The target is the tRNA threonylcarbamoyladenosine biosynthesis protein TsaE, from Pseudomonadota: MAVFAPSQSDGSHQRSQRHHIGPPMPHHTLHPLPHFECHLDDEAATLLLGTALSQSLVTGMIIYLYGDLGAGKTTLVRGILRGLGYTSTVKSPTYHLVEAYSVFNLNLYHFDLYRFKNALEWEESGFSDYCGTESLCLIEWPEKGLPLLPPADVHIHLNEQDDGRSMHAVALTPLGARCVNKLIIC

The starting design is a minibinder of 66 residues: MLKPKTIEDAREAAKEVVRQAKEEGLDIHAGMNLLMNTALVYLPPSDEKEIIEIAREAKEKYLAEQ

The predicted pose of the binder on its target:
């Protein structure tokens, strides 16, 4: 069940009342990227969001998962896998760097780069080969691997709040936009 | 394989999604959505209606058998 009413379904908010000539501005940085945001009351809400995301995936997507320890990044991945119908235990990849799951004849790779000492470990571990057009890649702590990571299609930020978590998803590519826009509608 | 290169690949992928839903317990809705979302990116726009119908027909048949 979708507990999150689309908060951006009123897309006419950008109506402008400027009728006169204003100062020139650099417009190339002013277009909003497709995004979705919501509040997550508890772990169950994070799992449900993951289930919703699972319905919007496209083969070849790369998703960065940002957030501090305990923000719910692994819980979100668990929700995604549950939404695909995966019922086995979902292990955190913190110590092994990557966990692989086979779903619908493709590999879903869940990375956790928390323990990287530097970004070169991405290349030295051969992880670039994992994120091809025939996989789904979910990368926790992506800042530890930048700038060597493949570019993401979606950035997801999970931040703790007093009574839960805030979640922001931003699409960086047309592939990511297909995913994020479906979340808005659900 | 869920990155179809042809409409016939999409038909074969839909059969495989159904098999995995039946035999491995994977979710039929998520699998057909993944197929459709992926095929709409990689196949010509002229195939859109056929891709949607392939996924819809396979899913409806699966659900009717449950």
């Amino acid at each position: 069940m979708a507990v999150f009413a689309p908060s951006q379904s009123d897309g006419s908010h950008q109506r402008s009342q400027r009728h006169h000539i204003g100062p020139p501005m650099p417009h190339h940085t002013l277009h909003p990227l497709p995004h979705f945001e919501c509040h997550l009351d508890d772990e169950a809400a994070t799992l449900l969001l993951g289930t919703a995301l699972s319905q919007s995936l496209v083969t070849g997507m790369i998703i960065y998962l940002y957030g501090d320890l305990g923000a719910g990044k692994t819980t979100l991945v668990r929700g995604i896998l549950r939404g695909l119908g995966y019922t086995s235990t979902v292990k955190s990849p913190t110590y092994h760097l990557v966990e692989a799951y086979s779903v619908f004849n493709l590999n879903l790779y869940h990375f956790d780069l928390y323990r990287f000492k530097n970004a070169l470990e991405w290349e030295e571990s051969g992880f670039s080969d994992y994120c091809g057009t025939e996989s789904l890649c979910l990368i926790e702590w992506p800042e530890k691997g930048l700038p060597l990571l493949p570019p993401a299609d979606v950035h997801i930020h999970l931040n703790e709040q007093d009574d839960g978590r805030s979640m922001h998803a931003v699409a960086l590519t047309p592939l990511g936009a297909r995913c994020v826009n479906k979340l808005i509608i659900c | 394989m869920l990155k179809p290169k042809t409409i016939e690949d999409a038909r074969e992928a839909a059969k495989e999604v159904v098999r995995q839903a039946k035999e491995e317990g994977l979710d039929i809705h998520a699998g057909m959505n993944l197929l459709m979302n992926t095929a709409l990116v990689y196949l010509p726009p002229s195939d859109e209606k056929e891709i949607i119908e392939i996924a819809r027909e396979a899913k409806e048949k699966y659900l009717a058998e449950q």

The site on TsaE centres on the stretch from Gln55 to Thr59, where a helix runs into a loop. Leu84 and Phe104 offer hydrophobic surface on one flank, and the helix bearing Leu175, Arg178 and Lys182 forms another. The binder lays its second helix along the central stretch, while its first helix and the connecting loop reach the target's Phe104. All structures here are computed, and the effect of each replacement is inferred from a model's assessment of the interface rather than measured.

The first trial, M1K, alters the binder's N-terminal methionine, which only grazes the target's Asn105. The variant ranks lower than the starting design, which remains the current lead. Lys1 brushes target Glu134 instead, and the backbone of binder Ala30 loses its hydrogen bond to target Gln55, perhaps through a small shift in docking.

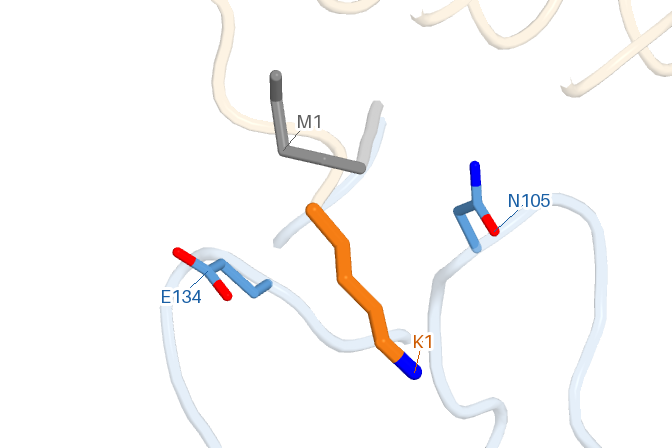
M1K, with the old side chain in gray, the new one in orange, and target residues Asn105 and Glu134 in blue. Each close-up shows one of several predicted models, with close polar atoms joined by dashes; some don't hold up in repeat predictions, and the text doesn't count them.

E16R reverses a charge on the first helix, where Glu16 hydrogen-bonds to the target's Asn105 and rests against it. Predicted binding is weaker. Arg16 hardly meets Asn105, and binder Gln20 and Asp27 lose their hydrogen bonds to the target's backbone. Some packing is gained along the second helix, but apparently too little to compensate.

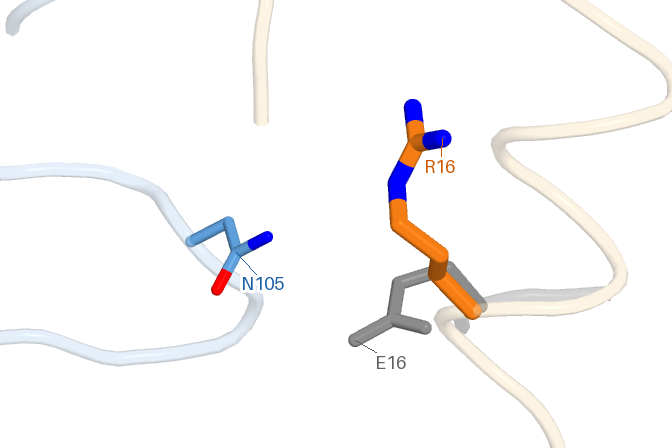
E16R beside target Asn105.

In the loop between the first and second helices, Asp27 lies against the target's Leu84, and their backbones share a hydrogen bond. The replacement D27S scores above the starting design and becomes the current lead. Ser27 keeps the same contacts, as a bond between backbones allows, so they do not explain the gain. A small, neutral side chain may simply cost less to place beside a hydrophobic surface.

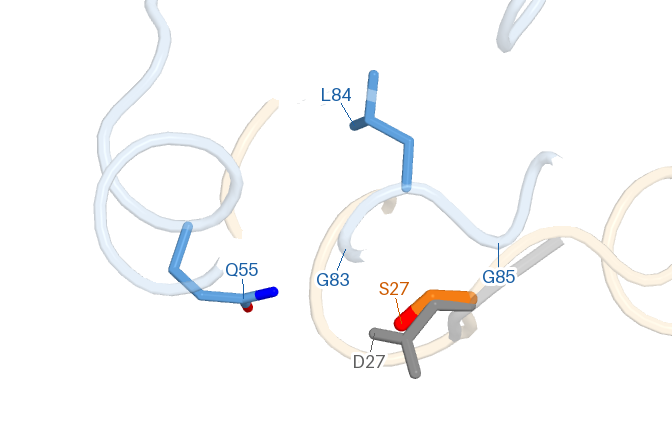
D27S with target Gln55, Gly83, Leu84 and Gly85.

N37I changes a residue of the second helix that hydrogen-bonds to the target's backbone at Gln55 and Leu57, and also to its Lys182. By the model, this variant is far less likely to bind, and it cannot be placed on the target with confidence. Isoleucine has no amide, so it would probably cover polar backbone groups without giving them a partner.

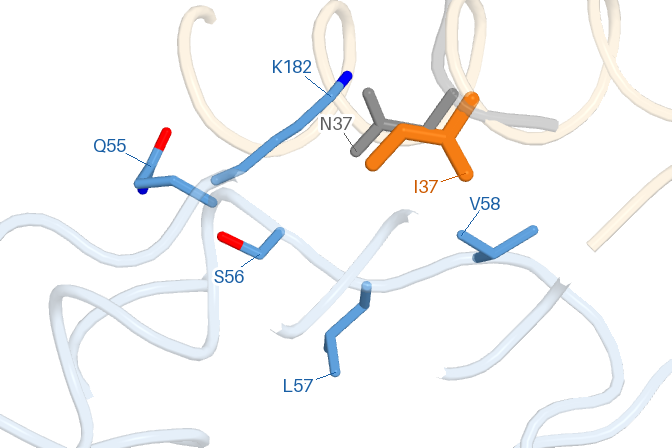
N37I laid onto the earlier design's pose, with target Gln55 through Val58 and Lys182.

One turn earlier in the helix, N33H replaces an asparagine that touches and hydrogen-bonds to the target's Gln55. The ranking is essentially unchanged, and the current lead keeps Asn33. His33 still rests on Gln55 but forms no hydrogen bond, which suggests that this bond adds little or that the ring's packing makes up for it.

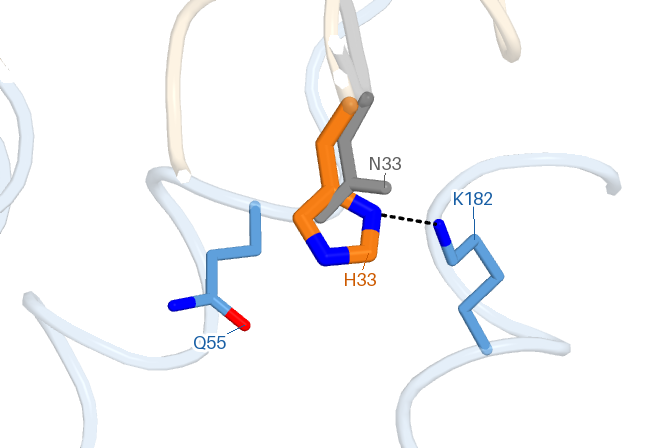
N33H near target Gln55 and Lys182.

The binder's Leu34 nestles among the target's Leu57, Val58 and Phe104, and L34V shortens it by a carbon. Predicted binding is much weaker, with no reliable arrangement of the complex. Valine is also hydrophobic, but it branches next to the backbone and probably cannot reach as far into this patch.

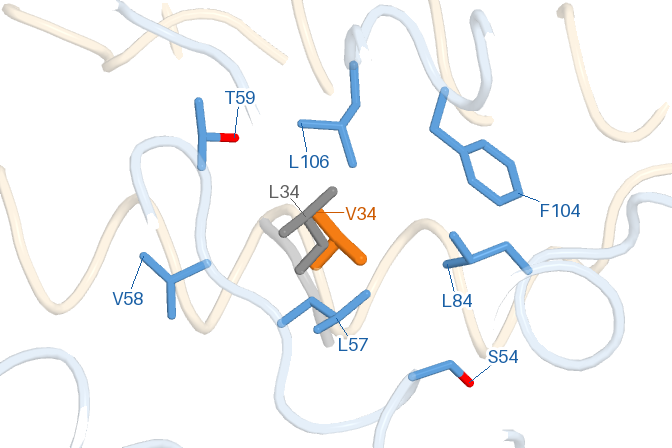
L34V among target residues including Leu57, Val58 and Phe104.

L34Y offers those same target residues an aromatic ring in place of the leucine. This variant ranks far below the current lead, and its position on TsaE is likewise uncertain. Taken with valine, the result suggests a space of definite shape, for which tyrosine may be too long and rigid.

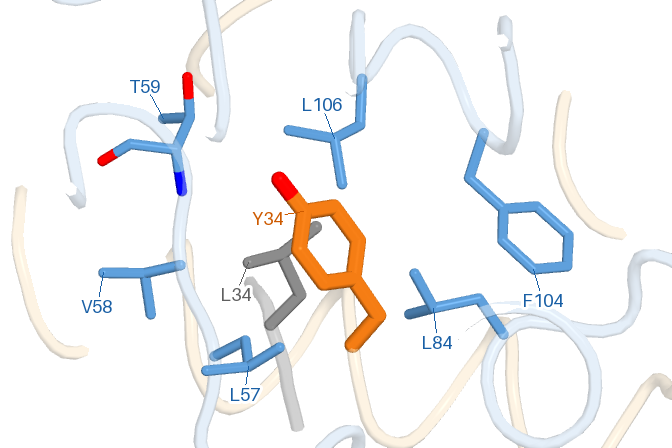
L34Y with nearby target residues, including Leu57, Phe104 and Leu106.

Farther along the second helix, V41H replaces a valine that leans on the target's Leu175 and Arg178. The design is predicted to bind better, so His41 joins Ser27 in the current lead. Histidine retains both neighbours and also reaches target Pro174. New hydrogen bonds link the backbone of binder Leu40 to target Arg178, and binder Tyr42 to the backbone of target Thr59, while binder Lys3 loses its bond to target Thr133. Wider coverage by the ring, together with the nearby bonds, plausibly accounts for the gain.

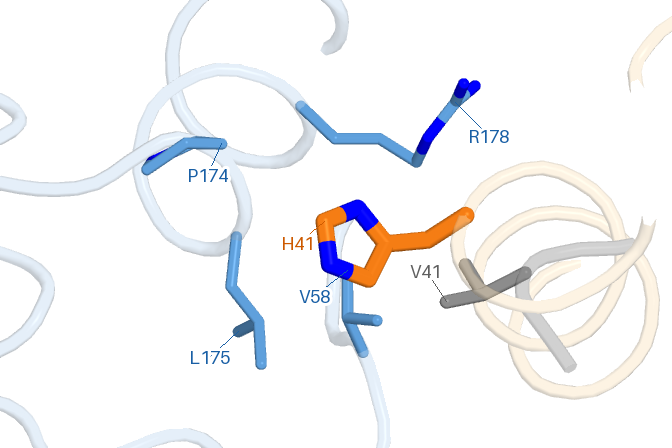
V41H with target Val58, Pro174, Leu175 and Arg178.

The binder's Thr38 sits against the target's Thr59 and hydrogen-bonds to both its side chain and its backbone. With T38I, the design scores far below the current lead, and the model finds no convincing way to dock it. Isoleucine keeps threonine's branched shape but is larger and lacks the hydroxyl, so lost hydrogen bonding is the likely cause, possibly with some crowding.

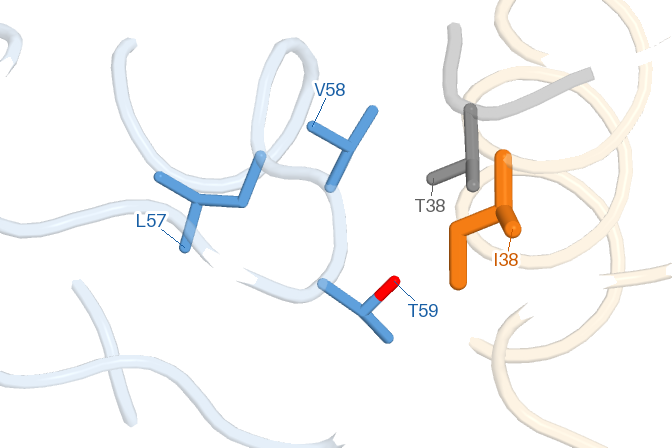
T38I beside target Leu57, Val58 and Thr59.

Q20A trims a glutamine on the first helix that contacts the target's Phe104 and hydrogen-bonds to the backbone there and at Asn105. Predicted binding is stronger, and the replacement is carried forward with D27S and V41H. Ala20 still touches Phe104. Binder Glu16 now meets that residue too and gives up its hydrogen bond to Asn105, while binder Leu34 loses contact with Phe104. Alanine favors helices and may let this one settle more comfortably against the ring, outweighing the lost bonds.

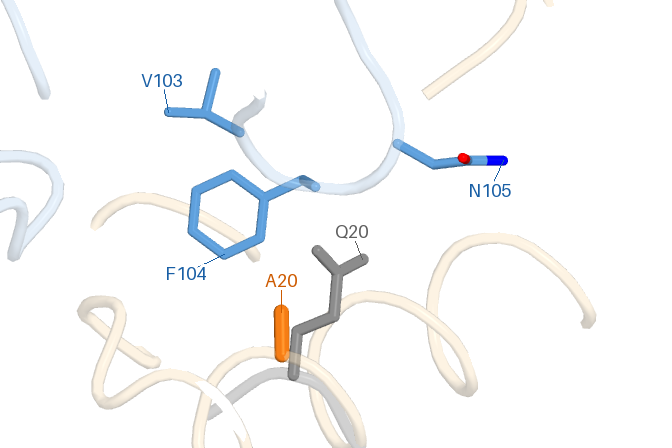
Q20A with target Val103, Phe104 and Asn105.

In the current lead, Leu34 rests on the target's Leu57 and Val58, and L34S makes it small and polar. The variant ranks far lower and has no dependable docked structure. Serine would presumably leave a gap and set a hydroxyl against nonpolar side chains.

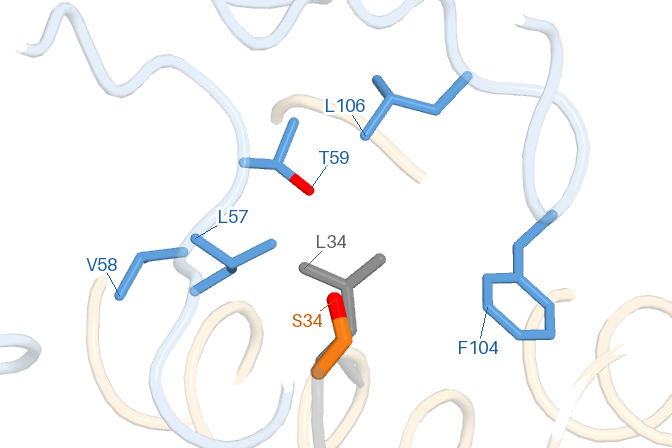
L34S laid onto the earlier design's pose, with target residues including Leu57, Val58 and Phe104.

N37L substitutes a side chain of similar outline for the asparagine, which still bonds to the target's backbone at Gln55 and Leu57. The design is predicted to bind much worse, and its placement is unresolved. Because leucine approximates asparagine's size and branching, the result points to the polar amide as the feature that matters.

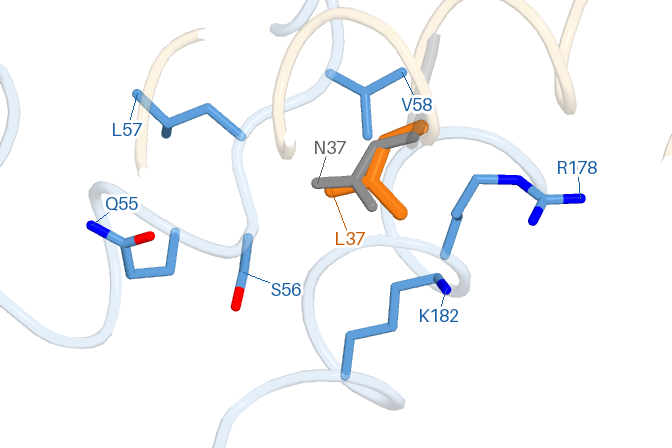
N37L laid onto the earlier design's pose, with target Gln55 through Val58, Arg178 and Lys182.

H41G removes the binder side chain that spans the target's Pro174, Leu175 and Arg178. It scores below the current lead. Gly41 retains only a glancing contact with Arg178. Lost packing would fit the earlier gain from valine to histidine, and glycine's flexibility may also loosen the helix.

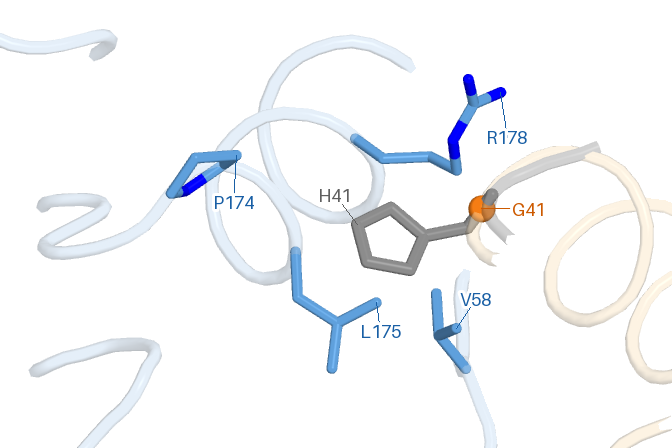
H41G with target Val58, Pro174, Leu175 and Arg178.

L34T puts a short, branched, polar residue where leucine meets the target's Leu57 and Val58. The model rates binding as far less likely. Thr34 only skims target Ser54, Leu57 and Thr59. As with valine and serine, the side chain seems too short to supply leucine's hydrophobic packing.

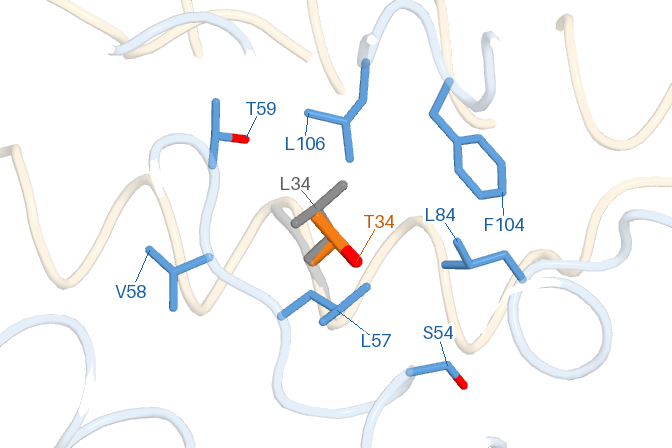
L34T among target residues including Ser54, Leu57, Val58 and Thr59.

N37S exchanges the amide that bonds to the target's backbone at Gln55 and Leu57 for a hydroxyl. The variant ranks lower, though the drop is smaller than with isoleucine or leucine. Ser37 hydrogen-bonds to target Lys182 instead of the backbone. Binder Asn33 also loses its packing against Gln55, and binder Leu40 its bond to target Arg178. Serine appears compatible with these polar surroundings but too short to do asparagine's job.

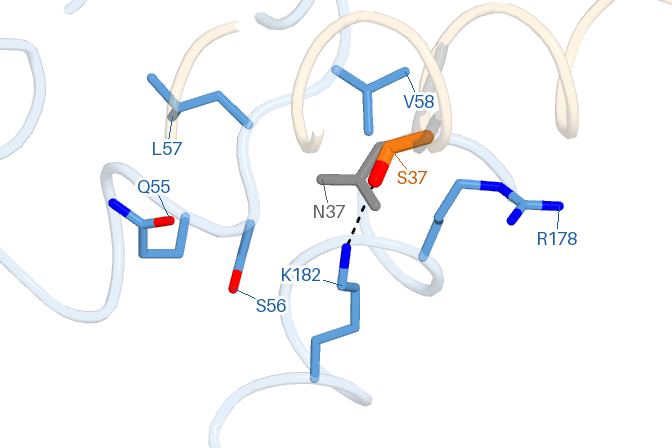
N37S with target Gln55 through Val58, Arg178 and Lys182.

T38I comes up again, now in a design carrying Ala20, where Thr38 still bonds to the side chain and backbone of the target's Thr59. Predicted binding is far weaker, and no trustworthy complex emerges. The change on the first helix evidently does not relieve the need for threonine here.

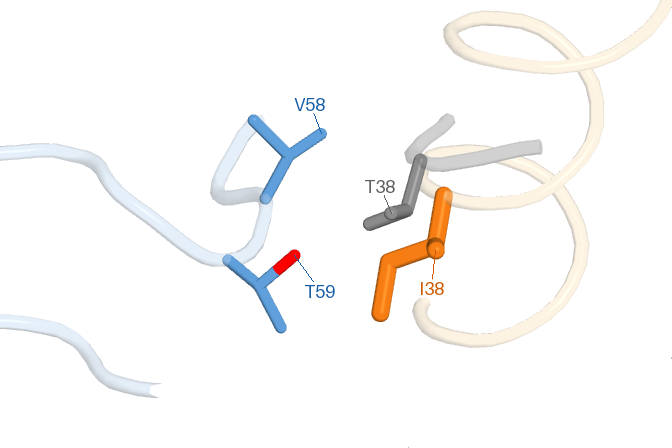
T38I beside target Val58 and Thr59.

In the connecting loop, L26V shortens a leucine that lies across the target's Gly85, Tyr86, Val103 and Phe104. The variant is predicted to bind worse, and the current lead stands. Val26 keeps the other neighbours but no longer reaches Tyr86, and binder Glu16 loses contact with Phe104. Leucine's extra length probably covers this surface more fully.

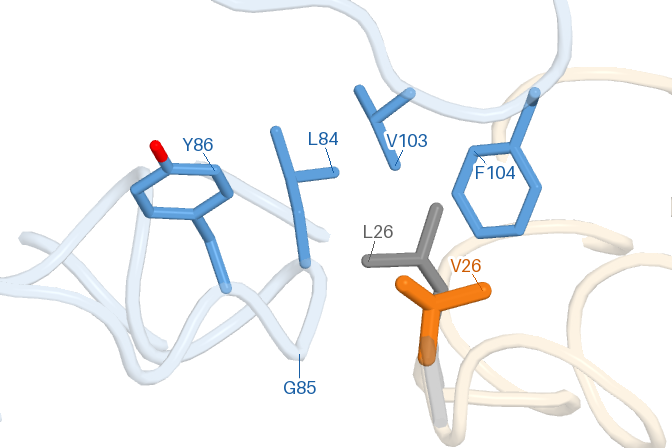
L26V with target Leu84, Gly85, Tyr86, Val103 and Phe104.

The best design overall carries Q20A, D27S and V41H, has a confidently predicted interface, and ranks far higher than the start: MLKPKTIEDAREAAKEVVRAAKEEGLSIHAGMNLLMNTALHYLPPSDEKEIIEIAREAKEKYLAEQ

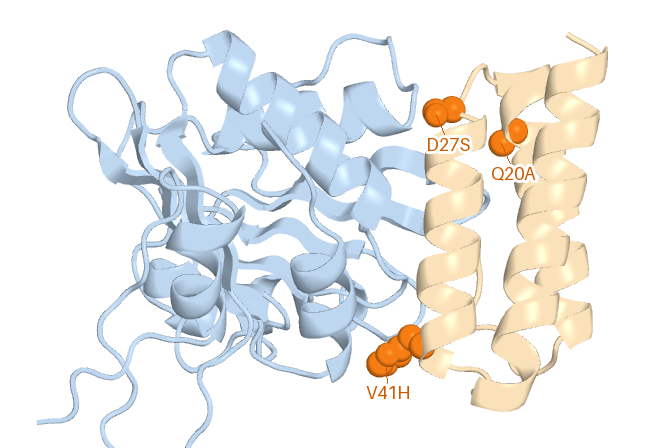
The whole final complex, with the target in pale blue, the binder in pale orange, and the side chains changed by Q20A, D27S and V41H as orange spheres.

For this face of TsaE, the predictions favor a binder anchored by Leu34, Asn37 and Thr38 on its second helix. Leucine fits against the target's Leu57 and Val58, the asparagine amide bonds to the target's backbone at Gln55 and Leu57, and the threonine hydroxyl pairs with target Thr59. The largest predicted losses come from making position 34 shorter, polar or aromatic, or from putting a hydrophobic side chain at 37 or 38. Even a shorter polar residue at 37 carries a cost.

Around that core, the model prefers histidine at binder position 41, broad enough to cover the target's Pro174, Leu175 and Arg178, and leucine at 26, long enough to reach target Tyr86. Small residues suit positions 20 and 27, with alanine against the target's Phe104 and serine beside its Leu84, while position 33 accepts either asparagine or histidine. The predictions argue against glycine at 41, valine at 26, lysine at 1 and arginine at 16.